# Substitutions in an antibody Fv designed against an Azospira STAS domain-containing protein

The target was a STAS domain-containing protein from Azospira, possibly a single domain of it: MEMKTHSADGVMHLALQGEFTIYDAGIKDELLALCAGPRVEIDLSQVNEIDSVGVQLLLLVLRQAQMQQRSLRLVALHPAVNTMFELYDLHQTFGLDNNGELPS

The starting Fv, numbered sequentially along each chain, was: VH: EVQLLESGGGLVQPGGSLRLSCAASGLSLRDSMFTWVRQAPGKGLEWVSGIVGRGGYTYYADSVKGRFTISRDNSKNTLYLQMNSLRAEDTAVYYCAKIDFLSFTLAYWGQGTLVTVSS VL: DIQMTQSPSSLSASVGDRVTITCRSSQGKISILAWYQQKPEKAPQSLIYADDFLQSGVPSRFSGSGSGTDFTLTISNLQPEDFATYYCQQENKFRWTFGGGTKVEIK

A model of the two together, with the target as the first chain:
């Protein structure tokens, strides 16, 4: 799994690519550090496989953002991620509609 | 307030059957993950079975697969464990537990119900 | 199947001691680890999540650490209420695995 970043207008944009699974558990501290700013957007449109470890890491980032009153948004979901979110019923938890999109 | 209450435990002979119930209050079973975890007297925790998500996908420990069935009735907000072909090693306190997704831990537990398999 | 090996199985300690409990996975890499506390005749309670994050209300004398296949729960300045059994736990592919437990007894 690869992570690409850029900052614009006070927003950290993080794009994840590849498989986000048990074999990525070691990225926890790096992921948290990249998401430590006041406004973070994560693009998951290129994450073609995810398991419960990937889900757990996303929930951890969300919990830390909520505890620090920071903004976290998931801006796009690959169909594999959307299927996993439906299985765990997580769309509303991340502020997404049932199609995995941000409401206006 | 979230509460989970197990019932249906008791004494049963080897080869017998028993159905455990877990009544939930303060939460809905429909959209979450629930598990059964057991603990033999003086022993550690053993995960038994889980049911996850809106689709109700079920999972089992190898030790109970084919003998136990987890299910839920969303209209009664109740989780079940049907236990068939019971063995002495199934003797334990059975807990139902609910995940807290933000921590991804079993954060809500019932008080347990004792199942004794003995001739 | 994933095996979780916890050591020691029991230990005796005094109030004020520092105790360390280890948890090892049979896999080459462990998933995200949680720790639970269980007092006699009570259901377990969640203590630490995501390797080293304290659940709400858990005193700071508890800490988690570790990486790869080896993880540690440390209790600094042991208090009377800390005498309990501790379990590590991981989840993979919707299967929940607990360690064998570590009983912490008052000396």
């Amino acid at each position: 799994m690869e992570m690409k970043t850029h900052s614009a207008d006070g927003v950290m944009h993080l794009a994840l690519q590849g498989e986000f699974t048990i074999y990525d558990a070691g990225i926890k501290d790096e992921l948290l550090a990249l998401c430590a700013g006041p406004r973070v957007e994560i693009d998951l449109s290129q994450v073609n496989e995810i398991d419960s470890v990937g889900v757990q890491l996303l929930l951890l980032v969300l919990r830390q953002a909520q505890m620090q009153q920071r903004s976290l948004r998931l801006v796009a979901l690959h169909p594999a991620v959307n299927t996993m979110f439906e299985l765990y019923d997580l769309h509303q938890t991340f502020g997404l509609d049932n199609n995995g999109e941000l409401p206006s | 307030e979230v509460q989970l209450l197990e019932s249906g435990g008791g004494l049963v002979q080897p080869g017998g059957s028993l159905r455990l119930s877990c009544a939930a209050s303060g939460l809905s079973l429909r959209d979450s993950m629930f598990t059964w975890v057991r603990q033999a007297p003086g022993k550690g925790l053993e995960w038994v079975s889980g049911i996850v998500g809106r689709g109700g996908y079920t999972y089992y420990a190898d030790s109970v697969k084919g003998r136990f069935t987890i299910s839920r009735d969303n209209s009664k907000n109740t989780l079940y464990l049907q236990m068939n072909s019971l063995r002495a090693e199934d003797t334990a306190v059975y807990y139902c537990a609910k995940i807290d997704f933000l921590s991804f831990t079993l954060a809500y537990w019932g008080q347990g119900t004792l199942v004794t398999v003995s001739s | 199947d994933i095996q979780m090996t916890q050591s020691p199985s029991s230990l005796s300690a005094s109030v004020g001691d520092r105790v360390t409990i280890t948890c090892r996975s049979s896999q080459g890499k462990i998933s995200i680890l949680a720790w639970y506390q269980q007092k006699p005749e009570k259901a377990p309670q969640s203590l630490i999540y995501a390797d080293d994050f304290l659940q709400s209300g858990v005193p700071s004398r508890f800490s988690g650490s570790g990486s790869g296949t080896d993880f540690t729960l440390t209790i600094s300045n042991l208090q009377p209420e800390d005498f309990a059994t501790y379990y590590c736990q991981q989840e993979n592919k919707f299967r929940w695995t607990f360690g064998g437990g570590t009983k912490v007894e008052i000396k």

All structures and binding effects described here were computed rather than measured.

## Round 1

The variant with heavy-chain Phe104→Arg and light-chain Phe53→Glu was predicted to perform far worse than the starting design, which remained the working design. Phe104 had packed against target Gln56, Leu59 and Tyr88, and Phe53 against target Leu32, Leu60 and Gln64. No reliable pose emerged for the variant. Both substitutions put charges against largely nonpolar surfaces, a plausible cause.

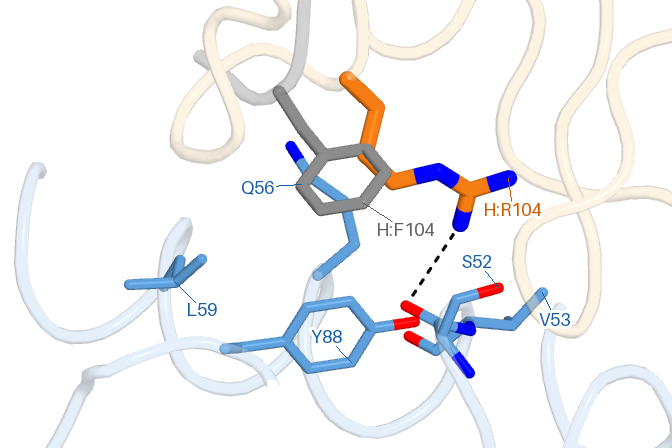
Heavy-chain Phe104→Arg near target Gln56, Leu59 and Tyr88, with the old side chain gray, the new one orange and target residues blue. Each close-up shows one of several predicted models, with close polar atoms joined by dashes; some don't hold up in repeat predictions, and the text doesn't count them.

## Round 2

With heavy-chain Asp31→Glu and light-chain Tyr49→Arg, the binder was predicted to bind far worse. Asp31 had lain near the like charge of target Asp89, and glutamate kept that charge. Tyr49, a framework residue, had packed against target Leu60 and Arg63 and hydrogen-bonded to the latter. The variant could not be placed confidently, but an arginine facing target Arg63 may have been repelled.

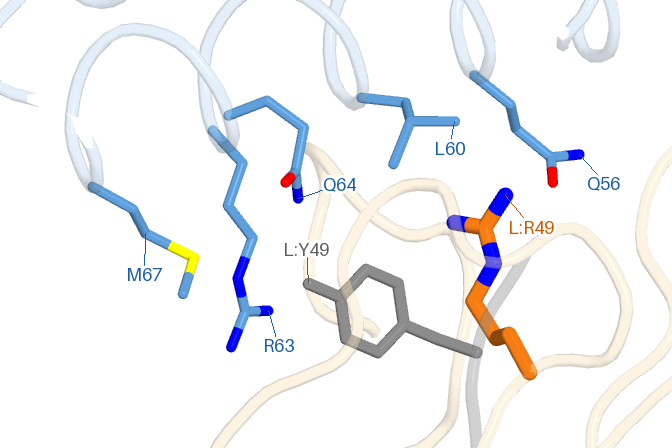
Light-chain Tyr49→Arg, laid onto the earlier pose, near target Leu60, Arg63 and Gln64.

## Round 3

After heavy-chain Gly53→Leu and light-chain Asp52→Trp, the binder showed a large predicted loss in affinity. Gly53 had only grazed target Leu87, while Asp52 had formed a salt bridge with target Lys28. Tryptophan could not supply that charge pairing, and leucine may have crowded CDR-H2. Without a dependable pose, both explanations remained tentative.

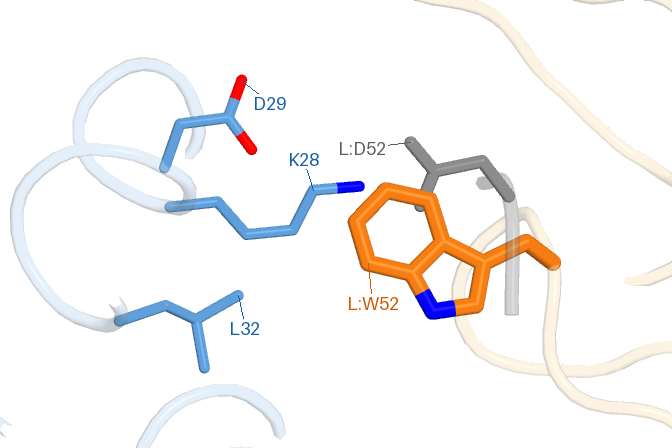
Light-chain Asp52→Trp near target Lys28, Asp29 and Leu32.

## Round 4

Introducing heavy-chain Ser103→Ile and light-chain Phe94→Tyr decreased the predicted affinity. Ile103 packed against target Arg63, which serine had scarcely reached, and Tyr94 kept the phenylalanine's contacts with target Leu87 and Tyr88. However, heavy-chain Asp100 lost its salt bridge to target Arg63, and light-chain Tyr49 lost its packing against target Leu60. The new contact apparently did not repay these losses.

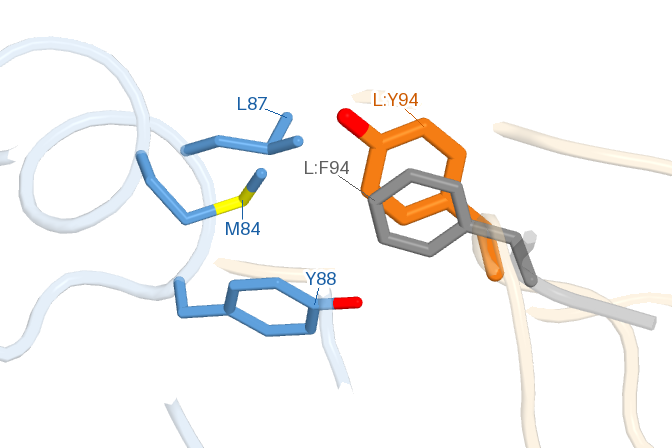
Light-chain Phe94→Tyr near target Met84, Leu87 and Tyr88.

## Round 5

Heavy-chain Phe104→Leu with light-chain Tyr49→Val was predicted to reduce affinity sharply. The modelled complex was too uncertain to show contacts. Leucine preserved the nonpolar character of position 104, whereas valine had neither the reach nor the hydroxyl with which Tyr49 had engaged target Arg63. That made valine the likelier culprit, although the pair did not isolate it.

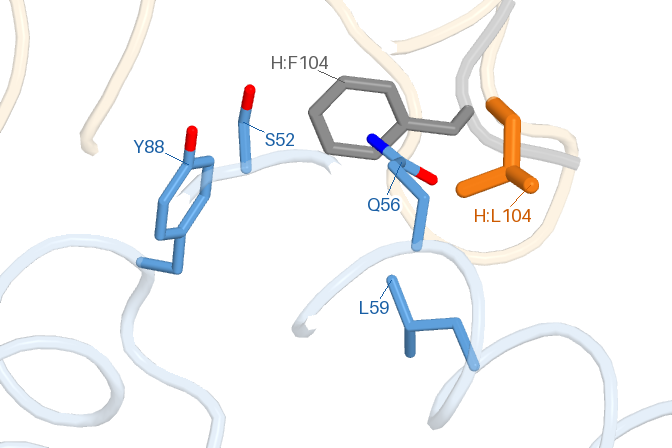
Heavy-chain Phe104→Leu near target Gln56, Leu59 and Tyr88.

## Round 6

Swapped into the working design, heavy-chain Gly53→Asn and light-chain Tyr49→Ile severely impaired predicted binding. Again no trustworthy pose resulted. Branched isoleucine may have been a poor replacement for a flat ring against target Leu60 and Arg63, or the glycine near target Leu87 may have left no room for a side chain. The starting sequence remained the working design.

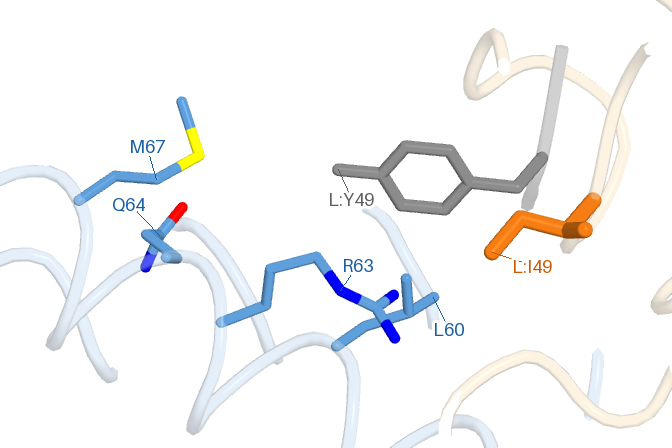
Light-chain Tyr49→Ile near target Leu60, Arg63 and Gln64.

## Round 7

The variant with heavy-chain Arg54→Lys and light-chain Phe53→Tyr performed worse than the working design in the prediction. Arg54 had made no consistent contact, and lysine only brushed target Asp89. Tyr53 kept target Leu60 and Gln64 but lost Leu32. Heavy-chain Phe101 also lost target Leu59, and light-chain Tyr49 lost target Leu60. Poorer packing on these leucines probably accounted for the decline.

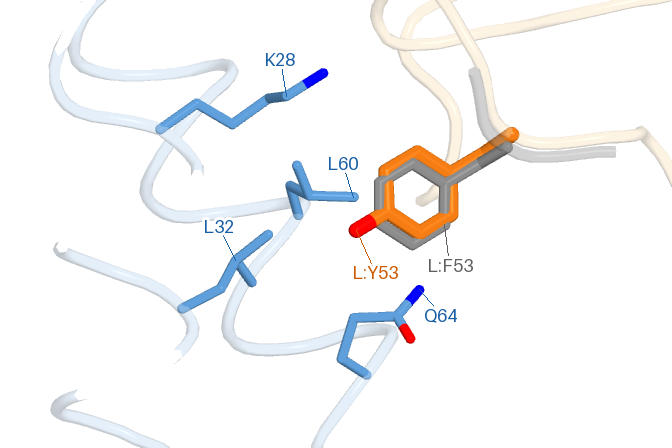
Light-chain Phe53→Tyr near target Leu32, Leu60 and Gln64.

## Round 8

The variant carrying heavy-chain Leu102→Phe and light-chain Phe53→Tyr was predicted to bind worse. Phe102 retained the leucine's contacts with target Leu62 and Arg63 and added Leu59 and Thr93. Tyr53 held only target Leu60, giving up Leu32 and Gln64. Both variants containing Tyr53 had thus lost target Leu32, suggesting that a hydroxyl suited this patch poorly, though it was never tested alone.

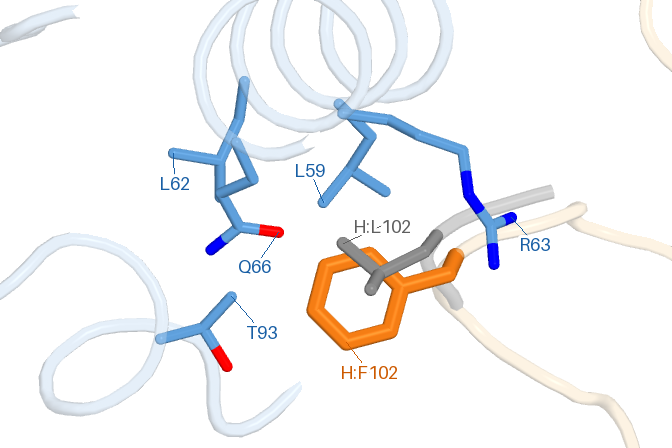
Heavy-chain Leu102→Phe near target Leu59, Leu62, Arg63 and Thr93.

## Round 9

After heavy-chain Gly55→Asn, the binder showed a predicted gain in affinity, and this variant became the working design. Glycine had made no consistent contact, whereas the asparagine amide hydrogen-bonded to the backbone of target Glu86 and Leu87 at a helix end, where backbone groups often lack partners.

Neighbouring Arg54 gained a backbone hydrogen bond with target Asp89 and a hydrogen bond to target Gln92, suggesting that CDR-H2 had become anchored. Light-chain Ile30 also reached target Ile22, although heavy-chain Phe101 lost target Tyr88.

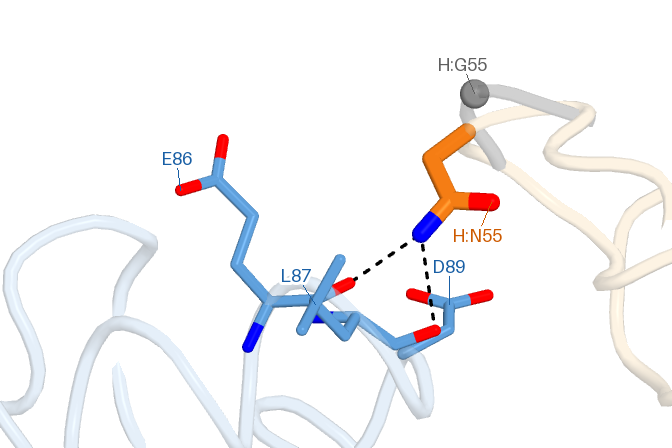
Heavy-chain Gly55→Asn near target Glu86, Leu87 and Asp89, with the old binder laid onto the new pose.

## Round 10

Introducing heavy-chain Leu102→Asp and light-chain Tyr49→Lys greatly decreased the predicted affinity. Leu102 had packed against target Leu62 and Arg63, and Tyr49 had by now added a hydrogen bond to target Gln64. No credible pose was found. Aspartate presumably sacrificed nonpolar packing, while lysine replaced a ring with a positive charge beside target Arg63.

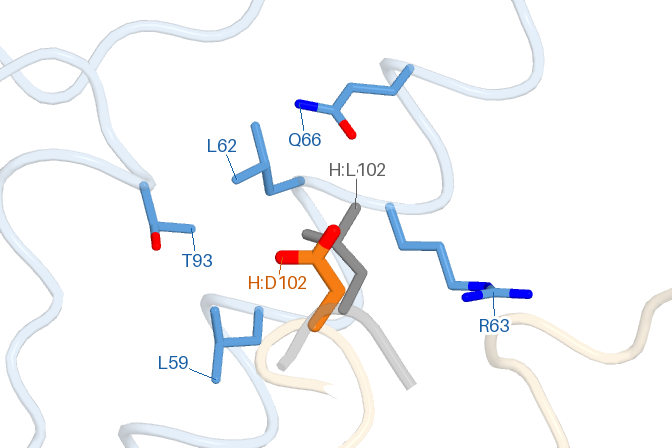
Heavy-chain Leu102→Asp, laid onto the earlier pose, near target Leu62 and Arg63.

## Round 11

Heavy-chain Met33→Trp together with heavy-chain Phe101→Ile was predicted to enhance affinity, and both were carried forward. Met33 had not consistently reached the target, but the larger indole packed against target Tyr88, which Phe101 had stopped touching in round 9. Ile101 preserved the contacts with target Leu59 and Leu90. The new aromatic packing was a plausible source of the gain, though isoleucine may also have fitted better.

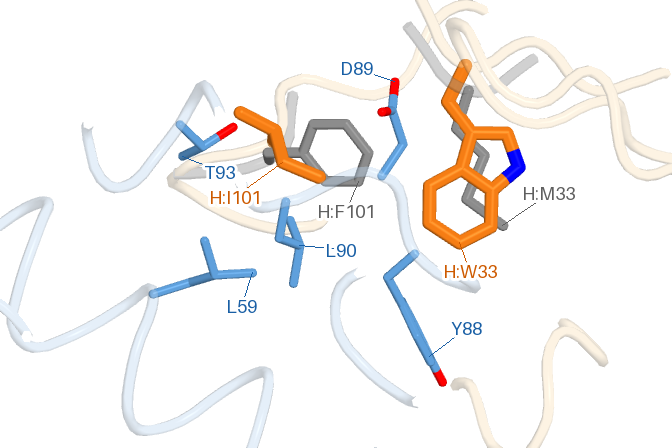
Heavy-chain Phe101→Ile and Met33→Trp near target Leu59, Tyr88 and Leu90.

## Round 12

Placed in the working design, heavy-chain Leu102→Trp and light-chain Tyr49→Phe did not appreciably alter predicted binding, and were not kept. Trp102 added target Gln66 and Thr93 to the leucine's contacts. Phe49 still packed against target Arg63 but lost target Leu60 and the tyrosine's hydrogen bonds, and the salt bridge from heavy-chain Asp100 disappeared. A backbone hydrogen bond with target Ser52 passed from light-chain Lys93 to Glu91.

Gains and losses may have cancelled. Phenylalanine was the only replacement for Tyr49 that accompanied a confident pose, suggesting that the ring mattered more than the hydroxyl.

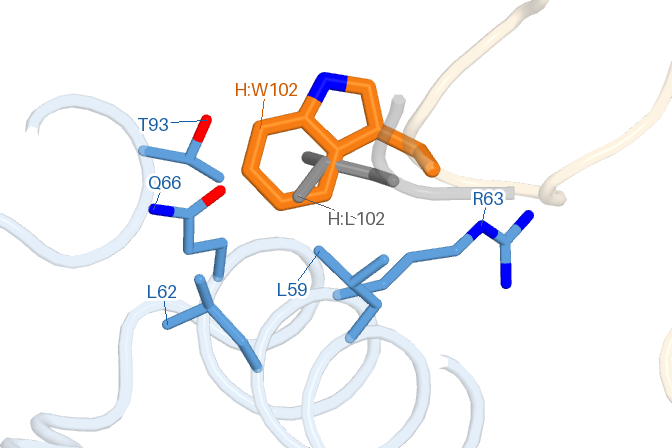
Heavy-chain Leu102→Trp near target Leu62, Arg63, Gln66 and Thr93.

## Round 13

The light-chain Ile32→Gln variant was predicted to perform worse than the working design. Isoleucine had packed against target Val53, Gln56 and Leu57. Glutamine kept only Gln56, adding a backbone hydrogen bond with it. Light-chain Ile30 also lost target Tyr23, and light-chain Glu91 lost its packing against target Tyr88. This lone substitution suggested that the site needed nonpolar packing more than a hydrogen bond.

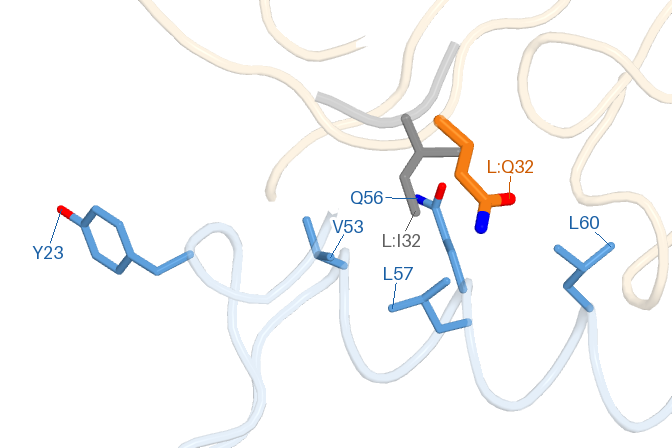
Light-chain Ile32→Gln near target Val53, Gln56 and Leu57.

## Round 14

The variant with light-chain Ile30→Pro and light-chain Asn92→Tyr was predicted to bind better and became the working design. Ile30 had been packing against target Tyr23, whereas proline touched both Ile22 and Tyr23 and may have stiffened CDR-L1. Asn92 had barely reached target Ser52, but tyrosine packed against target Ile22, Asp51 and Ser52 and hydrogen-bonded to that aspartate. Both substitutions extended the interface over the target's loops, so neither could be credited alone.

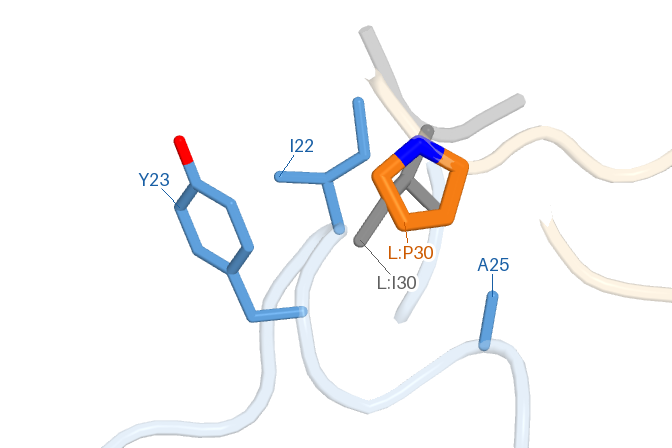
Light-chain Ile30→Pro near target Ile22, Tyr23 and Ala25.

## Round 15

After heavy-chain Asn55→Leu and light-chain Asp51→Leu, the binder showed a large predicted loss in affinity. Leu55 could not reproduce the hydrogen bonds to the backbone of target Glu86 and Leu87, and only skimmed Glu86 and Asp89. Leu51 gave up a salt bridge to target Lys28 for a glancing contact. Heavy-chain Ile101 also lost target Leu90, and light-chain Pro30 lost target Ile22 and Tyr23. Removing these polar anchors appeared to loosen the wider interface.

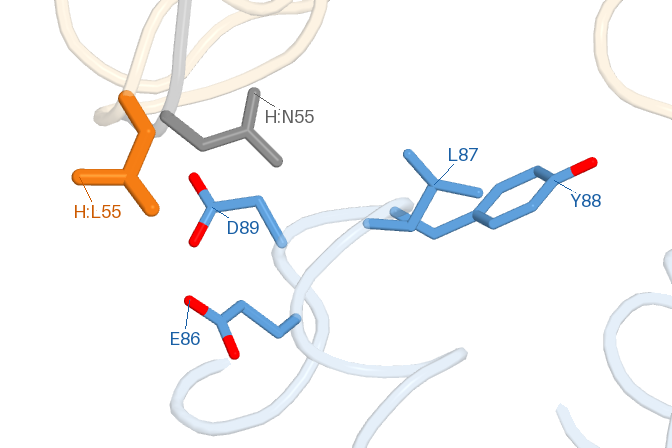
Heavy-chain Asn55→Leu near target Glu86, Leu87 and Asp89.

## Round 16

Introducing heavy-chain Arg54→Asn and light-chain Lys29→Arg left the predicted affinity about the same, and neither was retained. Arg54 had by then formed a salt bridge and packed against target Asp89, while asparagine kept only the backbone hydrogen bond. Lys29 had brushed target Ile22 and Tyr23, and arginine brushed only Ile22. The lost salt bridge apparently mattered little, perhaps because it was exposed to solvent.

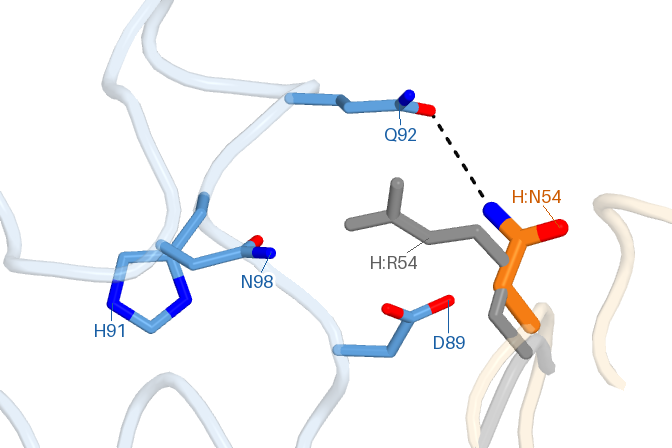
Heavy-chain Arg54→Asn near target Asp89, His91 and Gln92.

## Round 17

Heavy-chain Phe104→Leu with light-chain Glu91→Gln was predicted roughly to preserve affinity, and the working design stayed as it was. Leu104 kept target Gln56 and Leu59 but lost Tyr88. Gln91 likewise left target Tyr88, instead hydrogen-bonding and packing with target Ser52 and Gln56.

Light-chain Phe94 gained target Ser52 and Val55, and light-chain Asp51 gained packing against target Lys28. These gains seemingly offset lost contacts with target Ile22, Leu60 and Leu90. The tolerance of Leu104 here pointed further toward Tyr49→Val as the problem in round 5.

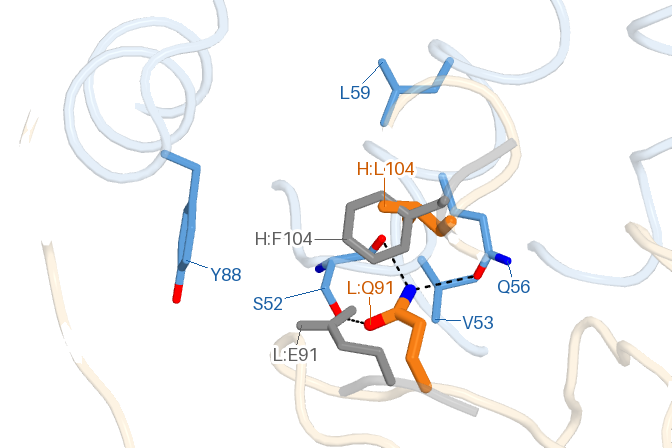
Light-chain Glu91→Gln and heavy-chain Phe104→Leu near target Ser52, Gln56, Leu59 and Tyr88.

## The final design

The best design came from round 14 and carried heavy-chain Met33→Trp, Gly55→Asn and Phe101→Ile with light-chain Ile30→Pro and Asn92→Tyr. It had a confidently modelled interface and was predicted to bind far better than the starting design.

Its sequence was: VH: EVQLLESGGGLVQPGGSLRLSCAASGLSLRDSWFTWVRQAPGKGLEWVSGIVGRNGYTYYADSVKGRFTISRDNSKNTLYLQMNSLRAEDTAVYYCAKIDILSFTLAYWGQGTLVTVSS VL: DIQMTQSPSSLSASVGDRVTITCRSSQGKPSILAWYQQKPEKAPQSLIYADDFLQSGVPSRFSGSGSGTDFTLTISNLQPEDFATYYCQQEYKFRWTFGGGTKVEIK

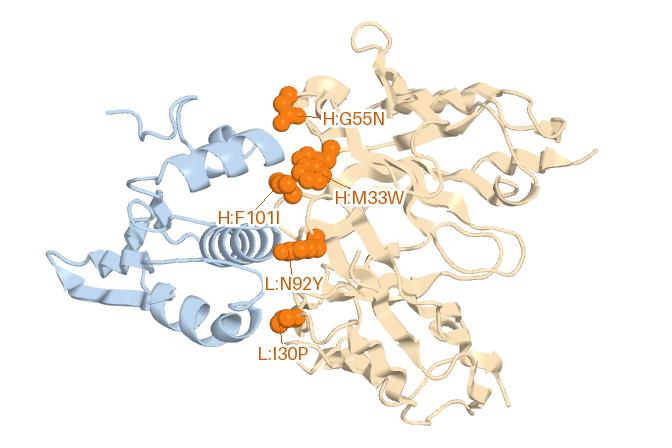
The final complex, with the target pale blue, the binder pale orange and side chains that differ from the start as orange spheres.

## What the predictions favored

The predictions favored nonpolar side chains over the target's helices. Heavy-chain Trp33, Ile101, Leu102 and Phe104 covered target Leu59, Leu62, Tyr88 and Leu90, with heavy-chain Tyr57 and light-chain Phe94 against target Leu87. Light-chain Ile32 and Phe53 covered target Val53, Leu57, Leu32 and Leu60. Target Arg63 was best served by an aromatic ring at light-chain position 49, with heavy-chain Asp100 as its charge partner.

Around this core, they favored a side chain able to hydrogen-bond to the target backbone at heavy-chain position 55, and acidic residues at light-chain positions 51 and 52 facing target Lys28. Light-chain Pro30 and Tyr92 together suited the loops bearing target Ile22, Tyr23 and Asp51.

The changes to avoid, mostly inferred from paired substitutions, were charged or polar groups on the nonpolar patches, nonaromatic residues at light-chain position 49, replacement of heavy-chain Gly53, and hydrophobic residues in place of the polar anchors. Larger side chains at heavy-chain positions 102 and 103 added contacts, but no variant containing them was predicted to bind better.